Researcher: The target is a DUF4183 domain-containing protein from Flavobacteriaceae, or possibly one domain of it. The binder is a nanobody.

Target sequence: MDYADGDKDDTNELSDLSLDGSNVLTLSNPATGGNSVDLSGLLGTDSQDLSLSGDELSLTGDPTATPIDLSGYLDNTDNQDASEVDSDTPVDVDGDGNTEATVEDVIQDIAPIISKAARIFYPPSIAIDASSNGTGRTLNLYSQYVAQYGSPAVASAGAPAAIPTYGPTELYYYITYADPTVFDNMVIDANGVLTYDIIGQPADYNALINVVFVVK

Starting nanobody: DVQLVESGGGLVQPGGSLRLSCAASGRTISDDVMGWFRQAPGKAREFVVAILYDRVFDDAVSLEGRFTISRDNAKNTVYLQINSLRPEDTAVYYCASFSVDQPGFVDREEDYEYWGQGTLVTVSS

This is the structural model for those sequences.
């Protein structure tokens, strides 16, 4: 028992029964008034004992006694919705100057931000040799990503030898920019294989493309 | 040991058709660029057509749409259908391949890793 908030969630709290050395049965968090029952009047010299099994309180040694159903004292539906739970330290999740009041409000604001941030990334740098014209040059963007992540040039002490990678069909592949005076007919397939033509040479034979991966 | 073996060449009349085959062994070609080149007598070897997955690379203007490449990954085989054959098409036809894991231009023979022995197509005049 770690809090009492009777008006907001009066039917959803767990209650414990305890029996003290004076034969007083007490509920730790009763739904209505009254939190104890004095059972001392039930003690006799006939060796009968109280028994609690499941939600039923019964009297041993008396086959004619009707068990007492205690299920009405149990809060077996403490299924709080996230919208019913206040945030203890409200946070301004989207930076609009207003804090989110409930756990559900935080979840609704965080989920789209985390989904985008966790799914979008820049793959490793890829050098494009544009020194000569040609048709249908292949470049396996996925294989280069896996190769660099699998054999990092330098890692901090204690880091695993390889960076985790996604599979080739777990990603969407994008070219967000390519110089149109150098590149033409660009196509990326579902496995991350880019094909393109080189139709012009930049002055230093280096050509800029911007590559983005998105986790499906 | 990787092998490309062409077949289906032979003597044909002008206007006829041939289907060349290139059977691969020693590697799976489903992720390879597969290309056809030809070498006419006394001439340099030239690019005809290539395929990567379902994308075709050809010079349709120069070849007038008479050459069609296709592949059957289950048979590890590539085909070249040549229609409306002309005496100028007389050449040894070569199948070649390279892996998509290596950068390369599909129309450059020096970028191809594996080559077949060639099959002769003769178009009688």
């Amino acid at each position: 028992m770690d809090y009492a908030d009777g008006d907001k969630d009066d039917t959803n709290e767990l209650s414990d029964l305890s029996l003290d050395g004076s034969n007083v049965l007490t509920l730790s968090n009763p739904a209505t008034g009254g939190n104890s029952v004095d059972l001392s009047g039930l003690l006799g010299t006939d060796s009968q004992d109280l028994s609690l099994s499941g939600d039923e309180l019964s009297l041993t040694g008396d086959p004619t006694a009707t068990p007492i159903d205690l299920s009405g004292y149990l809060d077996n539906t403490d299924n709080q919705d996230a919208s019913e739970v206040d945030s203890d330290t409200p946070v301004d999740v989207d930076g609009d100057g207003n804090t989110e009041a409930t756990v559900e409000d935080v979840i609704q604001d965080i989920a789209p931000i985390i989904s985008k941030a966790a799914r979008i990334f820049y793959p490793p740098s890829i050098a494009i040799d544009a020194s000569s014209n040609g048709t249908g040059r292949t470049l396996n963007l996925y294989s280069q990503y896996v190769a660099q992540y699998g054999s990092p040039a330098v890692a901090s002490a204690g880091a695993p030898a390889a960076i985790p990678t996604y599979g080739p069909t777990e990603l969407y592949y994008y070219i967000t920019y390519a110089d149109p005076t150098v590149f033409d007919n660009m196509v990326i397939d579902a496995n991350g294989v880019l094909t393109y033509d080189i139709i012009g040479q930049p002055a230093d034979y280096n050509a800029l493309i911007n590559v983005v991966f998105v986790v499906k | 040991d990787v092998q490309l073996v062409e077949s289906g060449g032979g003597l044909v009349q002008p206007g006829g058709s041939l289907r060349l085959s290139c059977a691969a062994s020693g590697r799976t070609i489903s992720d390879d660029v597969m290309g056809w080149f030809r070498q006419a007598p006394g001439k340099a070897r030239e690019f005809v057509v290539a395929i990567l997955y379902d994308r075709v690379f050809d010079d349709a203007v120069s070849l007038e749409g008479r050459f069609t490449i296709s592949r059957d990954n289950a048979k590890n085989t590539v085909y070249l259908q040549i229609n409306s054959l002309r005496p100028e098409d007389t050449a040894v036809y070569y199948c070649a391949s390279f892996s998509v894991d290596q950068p390369g231009f599909v129309d450059r023979e020096e970028d191809y890793e594996y080559w077949g022995q060639g099959t002769l197509v003769t178009v009688s005049s």

Where is the site?

Modeller: Numbering each chain sequentially, without an antibody scheme, it covers the target's strand G134 to N140, the preceding loop, helical S143 and Q144, and strand residues between V187 and I198. The binder's CDR3 runs along the first strand, while CDR2 reaches V187 and T195. All structures and outcomes here are computed, so experiments might disagree.

Researcher: If I introduce D107N into the binder, does predicted binding go down?

Modeller: No, it holds steady. In CDR3, D107 hydrogen-bonds to and rests against the target's T135. The uncharged asparagine keeps the packing without the bond, suggesting that neither bond nor charge is essential. The starting design remains the reference, our best so far.

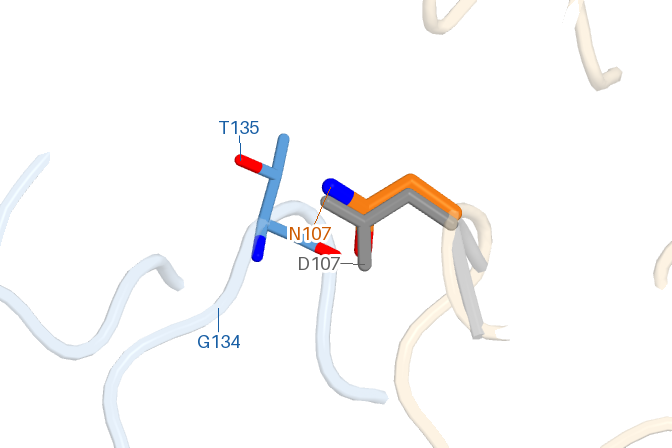
D107N beside target G134 and T135, with the old side chain gray, the new one orange and target residues blue. These views use one predicted model apiece and draw its polar contacts as dashes; the discussion ignores those that don't recur across predictions.

Researcher: Would the G104S+F105N mutant be expected to bind better or worse than the reference?

Modeller: Far worse, with no reliable placement on the target. In CDR3, G104 pairs backbone to backbone with target T138, and F105 lies against N133, G134, T135, R137 and I198. Asparagine probably cannot replace that broad aromatic surface, and serine may restrict the backbone, but their effects cannot be separated.

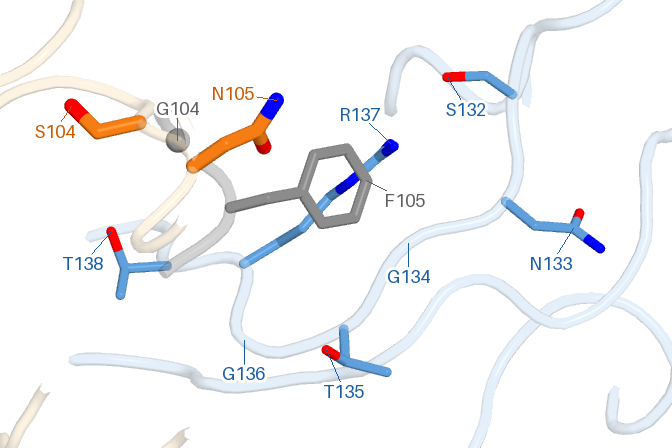
G104S+F105N with target residues S132 through T138.

Researcher: What would you anticipate for D101E+D107Y?

Modeller: A steep predicted decline, leaving the binding position uncertain. The binder's D101, also in CDR3, hydrogen-bonds to target N140 and S143, and glutamate keeps its charge while adding length. Tyrosine is a more drastic change and may crowd T135, though this pair alone cannot establish that.

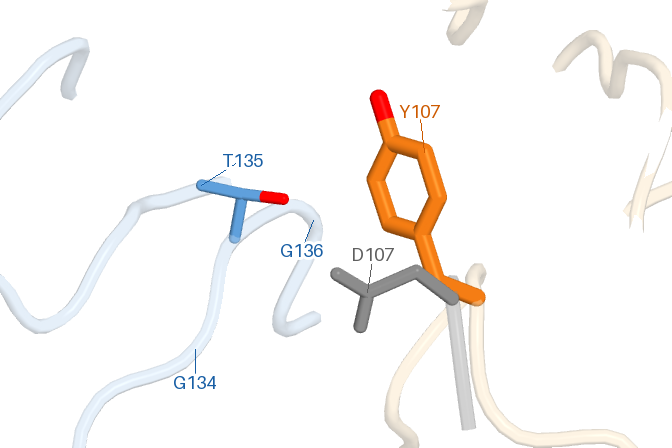
D107Y near target G134, T135 and G136.

Researcher: Is T28S likely to hurt the interaction?

Modeller: No, it probably stays the same. This CDR1 position makes no lasting target contact as threonine or serine, so losing a methyl group plausibly matters little. The reference stands.

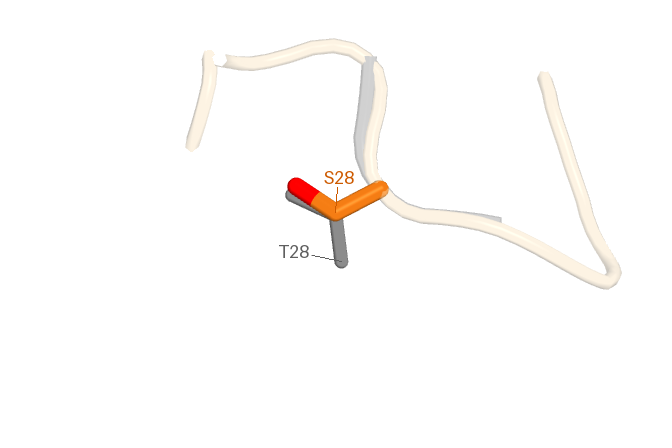
T28S, with no target residue close enough to draw.

Researcher: Would swapping the reference for P103Q+V106R improve our hit?

Modeller: No, the prediction is a major setback, with no trustworthy pose. In CDR3, P103 only grazes target T138, whereas V106 pairs its backbone with T135 and sits against G136. A long, positive arginine may fit poorly there, near the target's R137, although removing proline could also alter the loop.

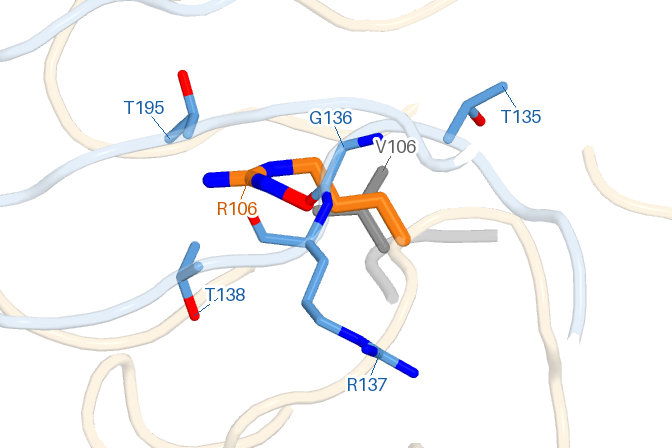
V106R with target T135 through T138 and T195.

Researcher: With V100T+Q102L+V106Y, would the binder be expected to hold on more firmly?

Modeller: No, much less firmly in the prediction, and its placement is unresolved. In CDR3, V100 touches target V193 and Q102 has a backbone-mediated hydrogen bond to T138. Threonine makes a greasy contact more polar, leucine removes an amide, and tyrosine adds bulk over G136. Both mutants replacing V106 fare badly, hinting that it should stay compact, but neither isolates it.

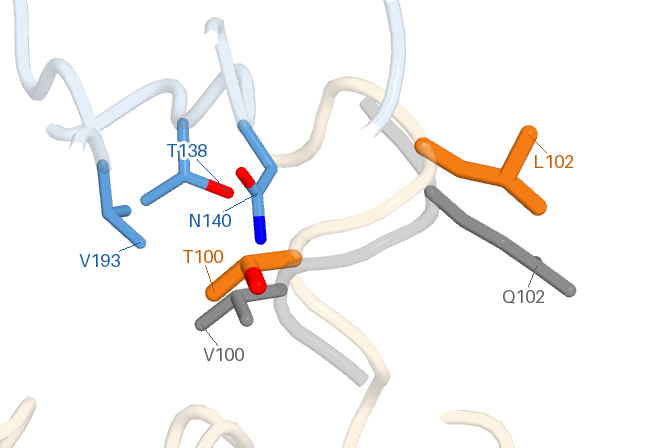
V100T+Q102L near target T138, N140 and V193.

Researcher: If I introduce D107N+R108Y, does predicted binding drop?

Modeller: No, it goes up, and this becomes the reference. The binder's R108, in CDR3, hydrogen-bonds to target S132 and the backbone of N133, but sits near the equally positive R137. Tyrosine keeps the N133 bond without that charge, while N107 bonds to the backbone of T135. Over in CDR2, R55 gains a salt bridge to D189 and bonds to the backbones of V187 and V193. Since D107N alone is neutral, R108Y seems to drive the gain, perhaps by relieving repulsion, though it may need its partner.

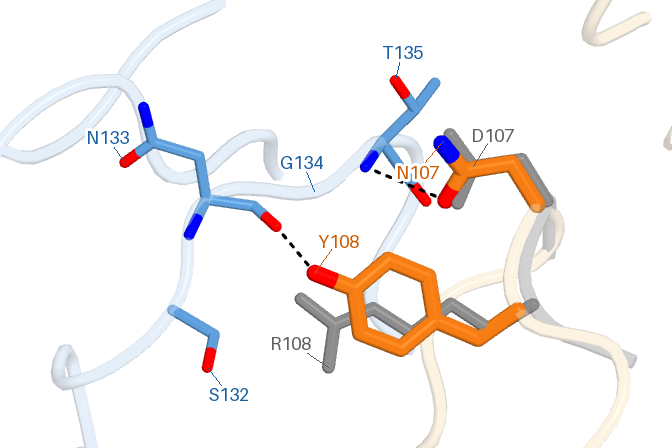
D107N+R108Y beside target S132 through T135.

Researcher: Would the P103E mutant be predicted to bind the target more tightly or more weakly?

Modeller: More tightly than the reference, by prediction, so it is carried forward. Where proline hardly reaches target T138, glutamate lies against L139 and hydrogen-bonds to Q144. Its length and polar tip appear to extend the interface to the helix. The binder also adjusts: V100 gains a backbone hydrogen bond with T138, G104 loses one, and Y53 leaves target D189.

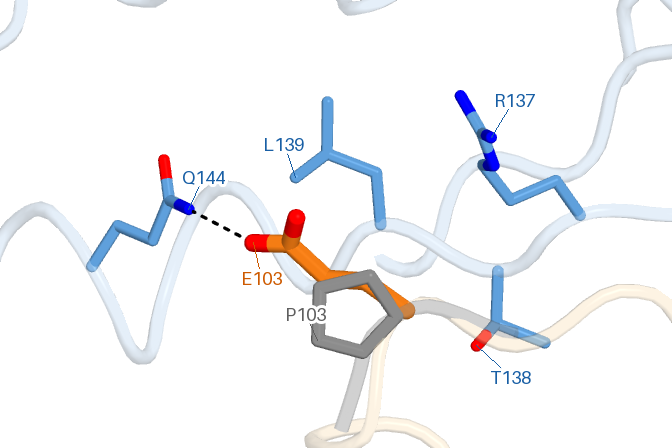
P103E with target R137, T138, L139 and Q144.

Researcher: What outcome would you expect from T28S+Q102N?

Modeller: Essentially no change in predicted binding, so neither is kept. Binder position 28 still has no stable contact. Q102 only brushes target T138 in this reference, and the shorter asparagine gives up that touch at little apparent cost.

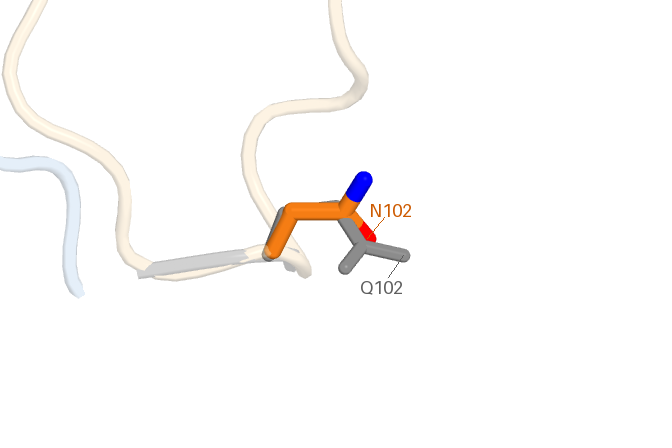
Q102N, with no target residue near enough to show.

Researcher: Is F57A+D101H likely to harm the interaction?

Modeller: Yes, it likely hurts badly, and no dependable pose emerges. In CDR2, F57 covers target T135, G136 and T195, a surface alanine is too small to span. Histidine replaces the carboxylate that bonds to N140 and S143 with a differently shaped ring. Either loss could explain the result.

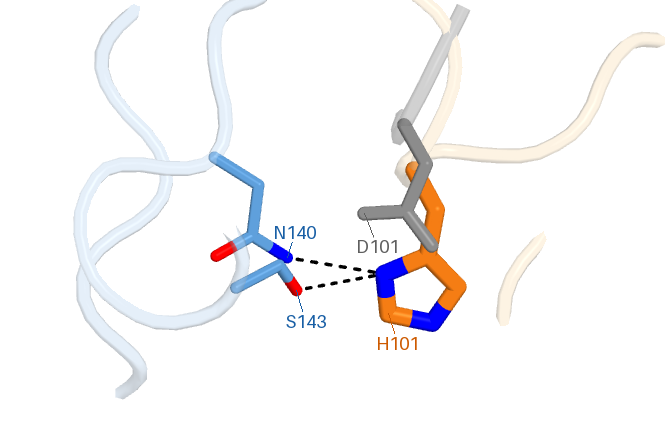
D101H beside target N140 and S143.

Researcher: Would L52F+Y108T be an improvement on the reference?

Modeller: No, it is a large predicted setback. In CDR2, phenylalanine presses on target T138, V193 and T195, which L52 only skims, while the shorter T108 loses the bond to N133. Binder E103 and N107 gain hydrogen bonds, but F57 loses contact with T135, V100 with V193, and D101 its bond to N140. The new ring may wedge its neighbours away, or the tyrosine may be missed. Extra packing at one position does not ensure a better interface.

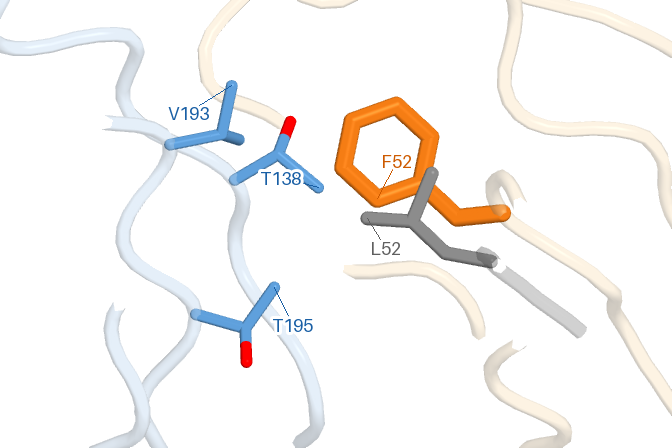
L52F against target T138, V193 and T195.

Researcher: Would Y53P+V100Q+F105I be expected to give a firmer hold?

Modeller: No, a far weaker one is predicted, without a credible bound arrangement. The binder's Y53, in CDR2, and V100 both touch target V193, and V100 also engages T138. Proline constrains the backbone, glutamine puts a polar group on a nonpolar patch, and isoleucine lacks the flat face F105 presents to R137 and its neighbours. Any of these might contribute.

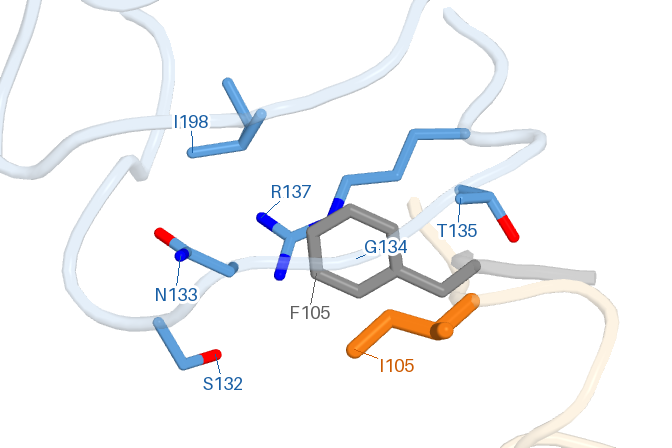
F105I with target S132 through T135, R137 and I198.

Researcher: If I introduce R55S, does predicted binding fall?

Modeller: Yes, it drops. The binder's R55 forms a salt bridge with target D189, hydrogen-bonds to T195 and the backbones of V187 and V193, and lies along V187 and T195. Serine keeps none of this, and Y53 returning to D189 does not compensate. As a lone mutation, it suggests that arginine's reach and charge matter here.

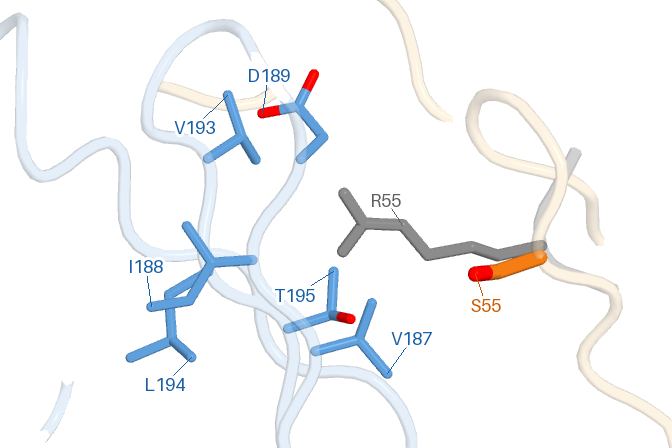
R55S near target V187 through D189 and V193 through T195.

Researcher: Would T28S+Y53G+D101E be expected to bind better or worse?

Modeller: Better than the reference, and all three are kept. The binder's E101 preserves the bonds to target N140 and S143 and adds packing on N140. G53 gives up the V193 contact, and S28 remains away from the target. The longer acid may fit better, or glycine may free CDR2, but neither is tested alone. This also points to D107Y as the likelier trouble in D101E+D107Y, although the background differs.

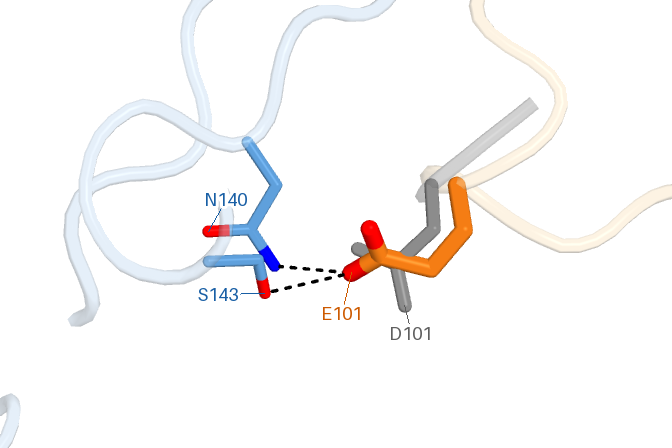
D101E with target N140 and S143.

Researcher: Which design is best overall?

Modeller: This latest one, T28S+Y53G+D101E+P103E+D107N+R108Y relative to the start. It is predicted to bind far better than the starting nanobody, with a confidently modelled interface.

Final sequence: DVQLVESGGGLVQPGGSLRLSCAASGRSISDDVMGWFRQAPGKAREFVVAILGDRVFDDAVSLEGRFTISRDNAKNTVYLQINSLRPEDTAVYYCASFSVEQEGFVNYEEDYEYWGQGTLVTVSS

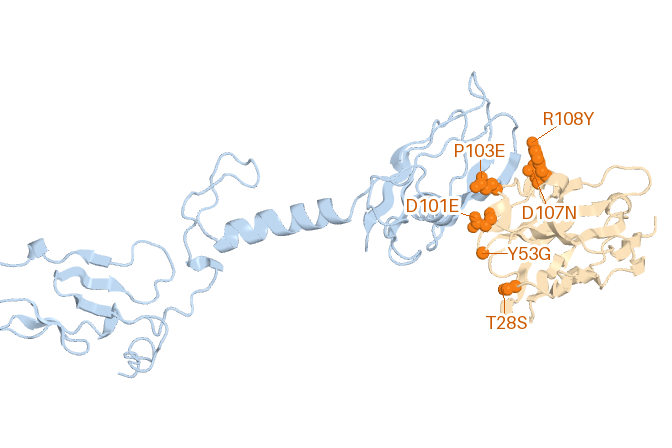
The whole final complex, target pale blue and binder pale orange, with side chains that differ from the start as orange spheres.

Researcher: So what does this target want from a binder?

Modeller: The predictions favor a CDR3 that pairs its backbone with the target strand, G104 with T138 and V106 with T135. Around that, they favor aromatic F57 over G136 and T195, F105 across R137 and I198, and F98 on T138, with compact V100 against V193. The case for keeping these rests on contacts and combined mutations.

For polar contacts, they favor a long, positive R55 reaching target D189, glutamate at binder position 101 for N140 and S143, and another at 103 for L139 and Q144. Small, polar N107 suits T135, and uncharged Y108 suits N133. Binder positions 28 and 102 tolerate conservative changes, and 53 can do without its ring.

They disfavor shortening R55 and, less certainly, removing the rings at 57, 105 or 108, adding bulk at 52, 106 or 107, and placing positive charge near the target's R137.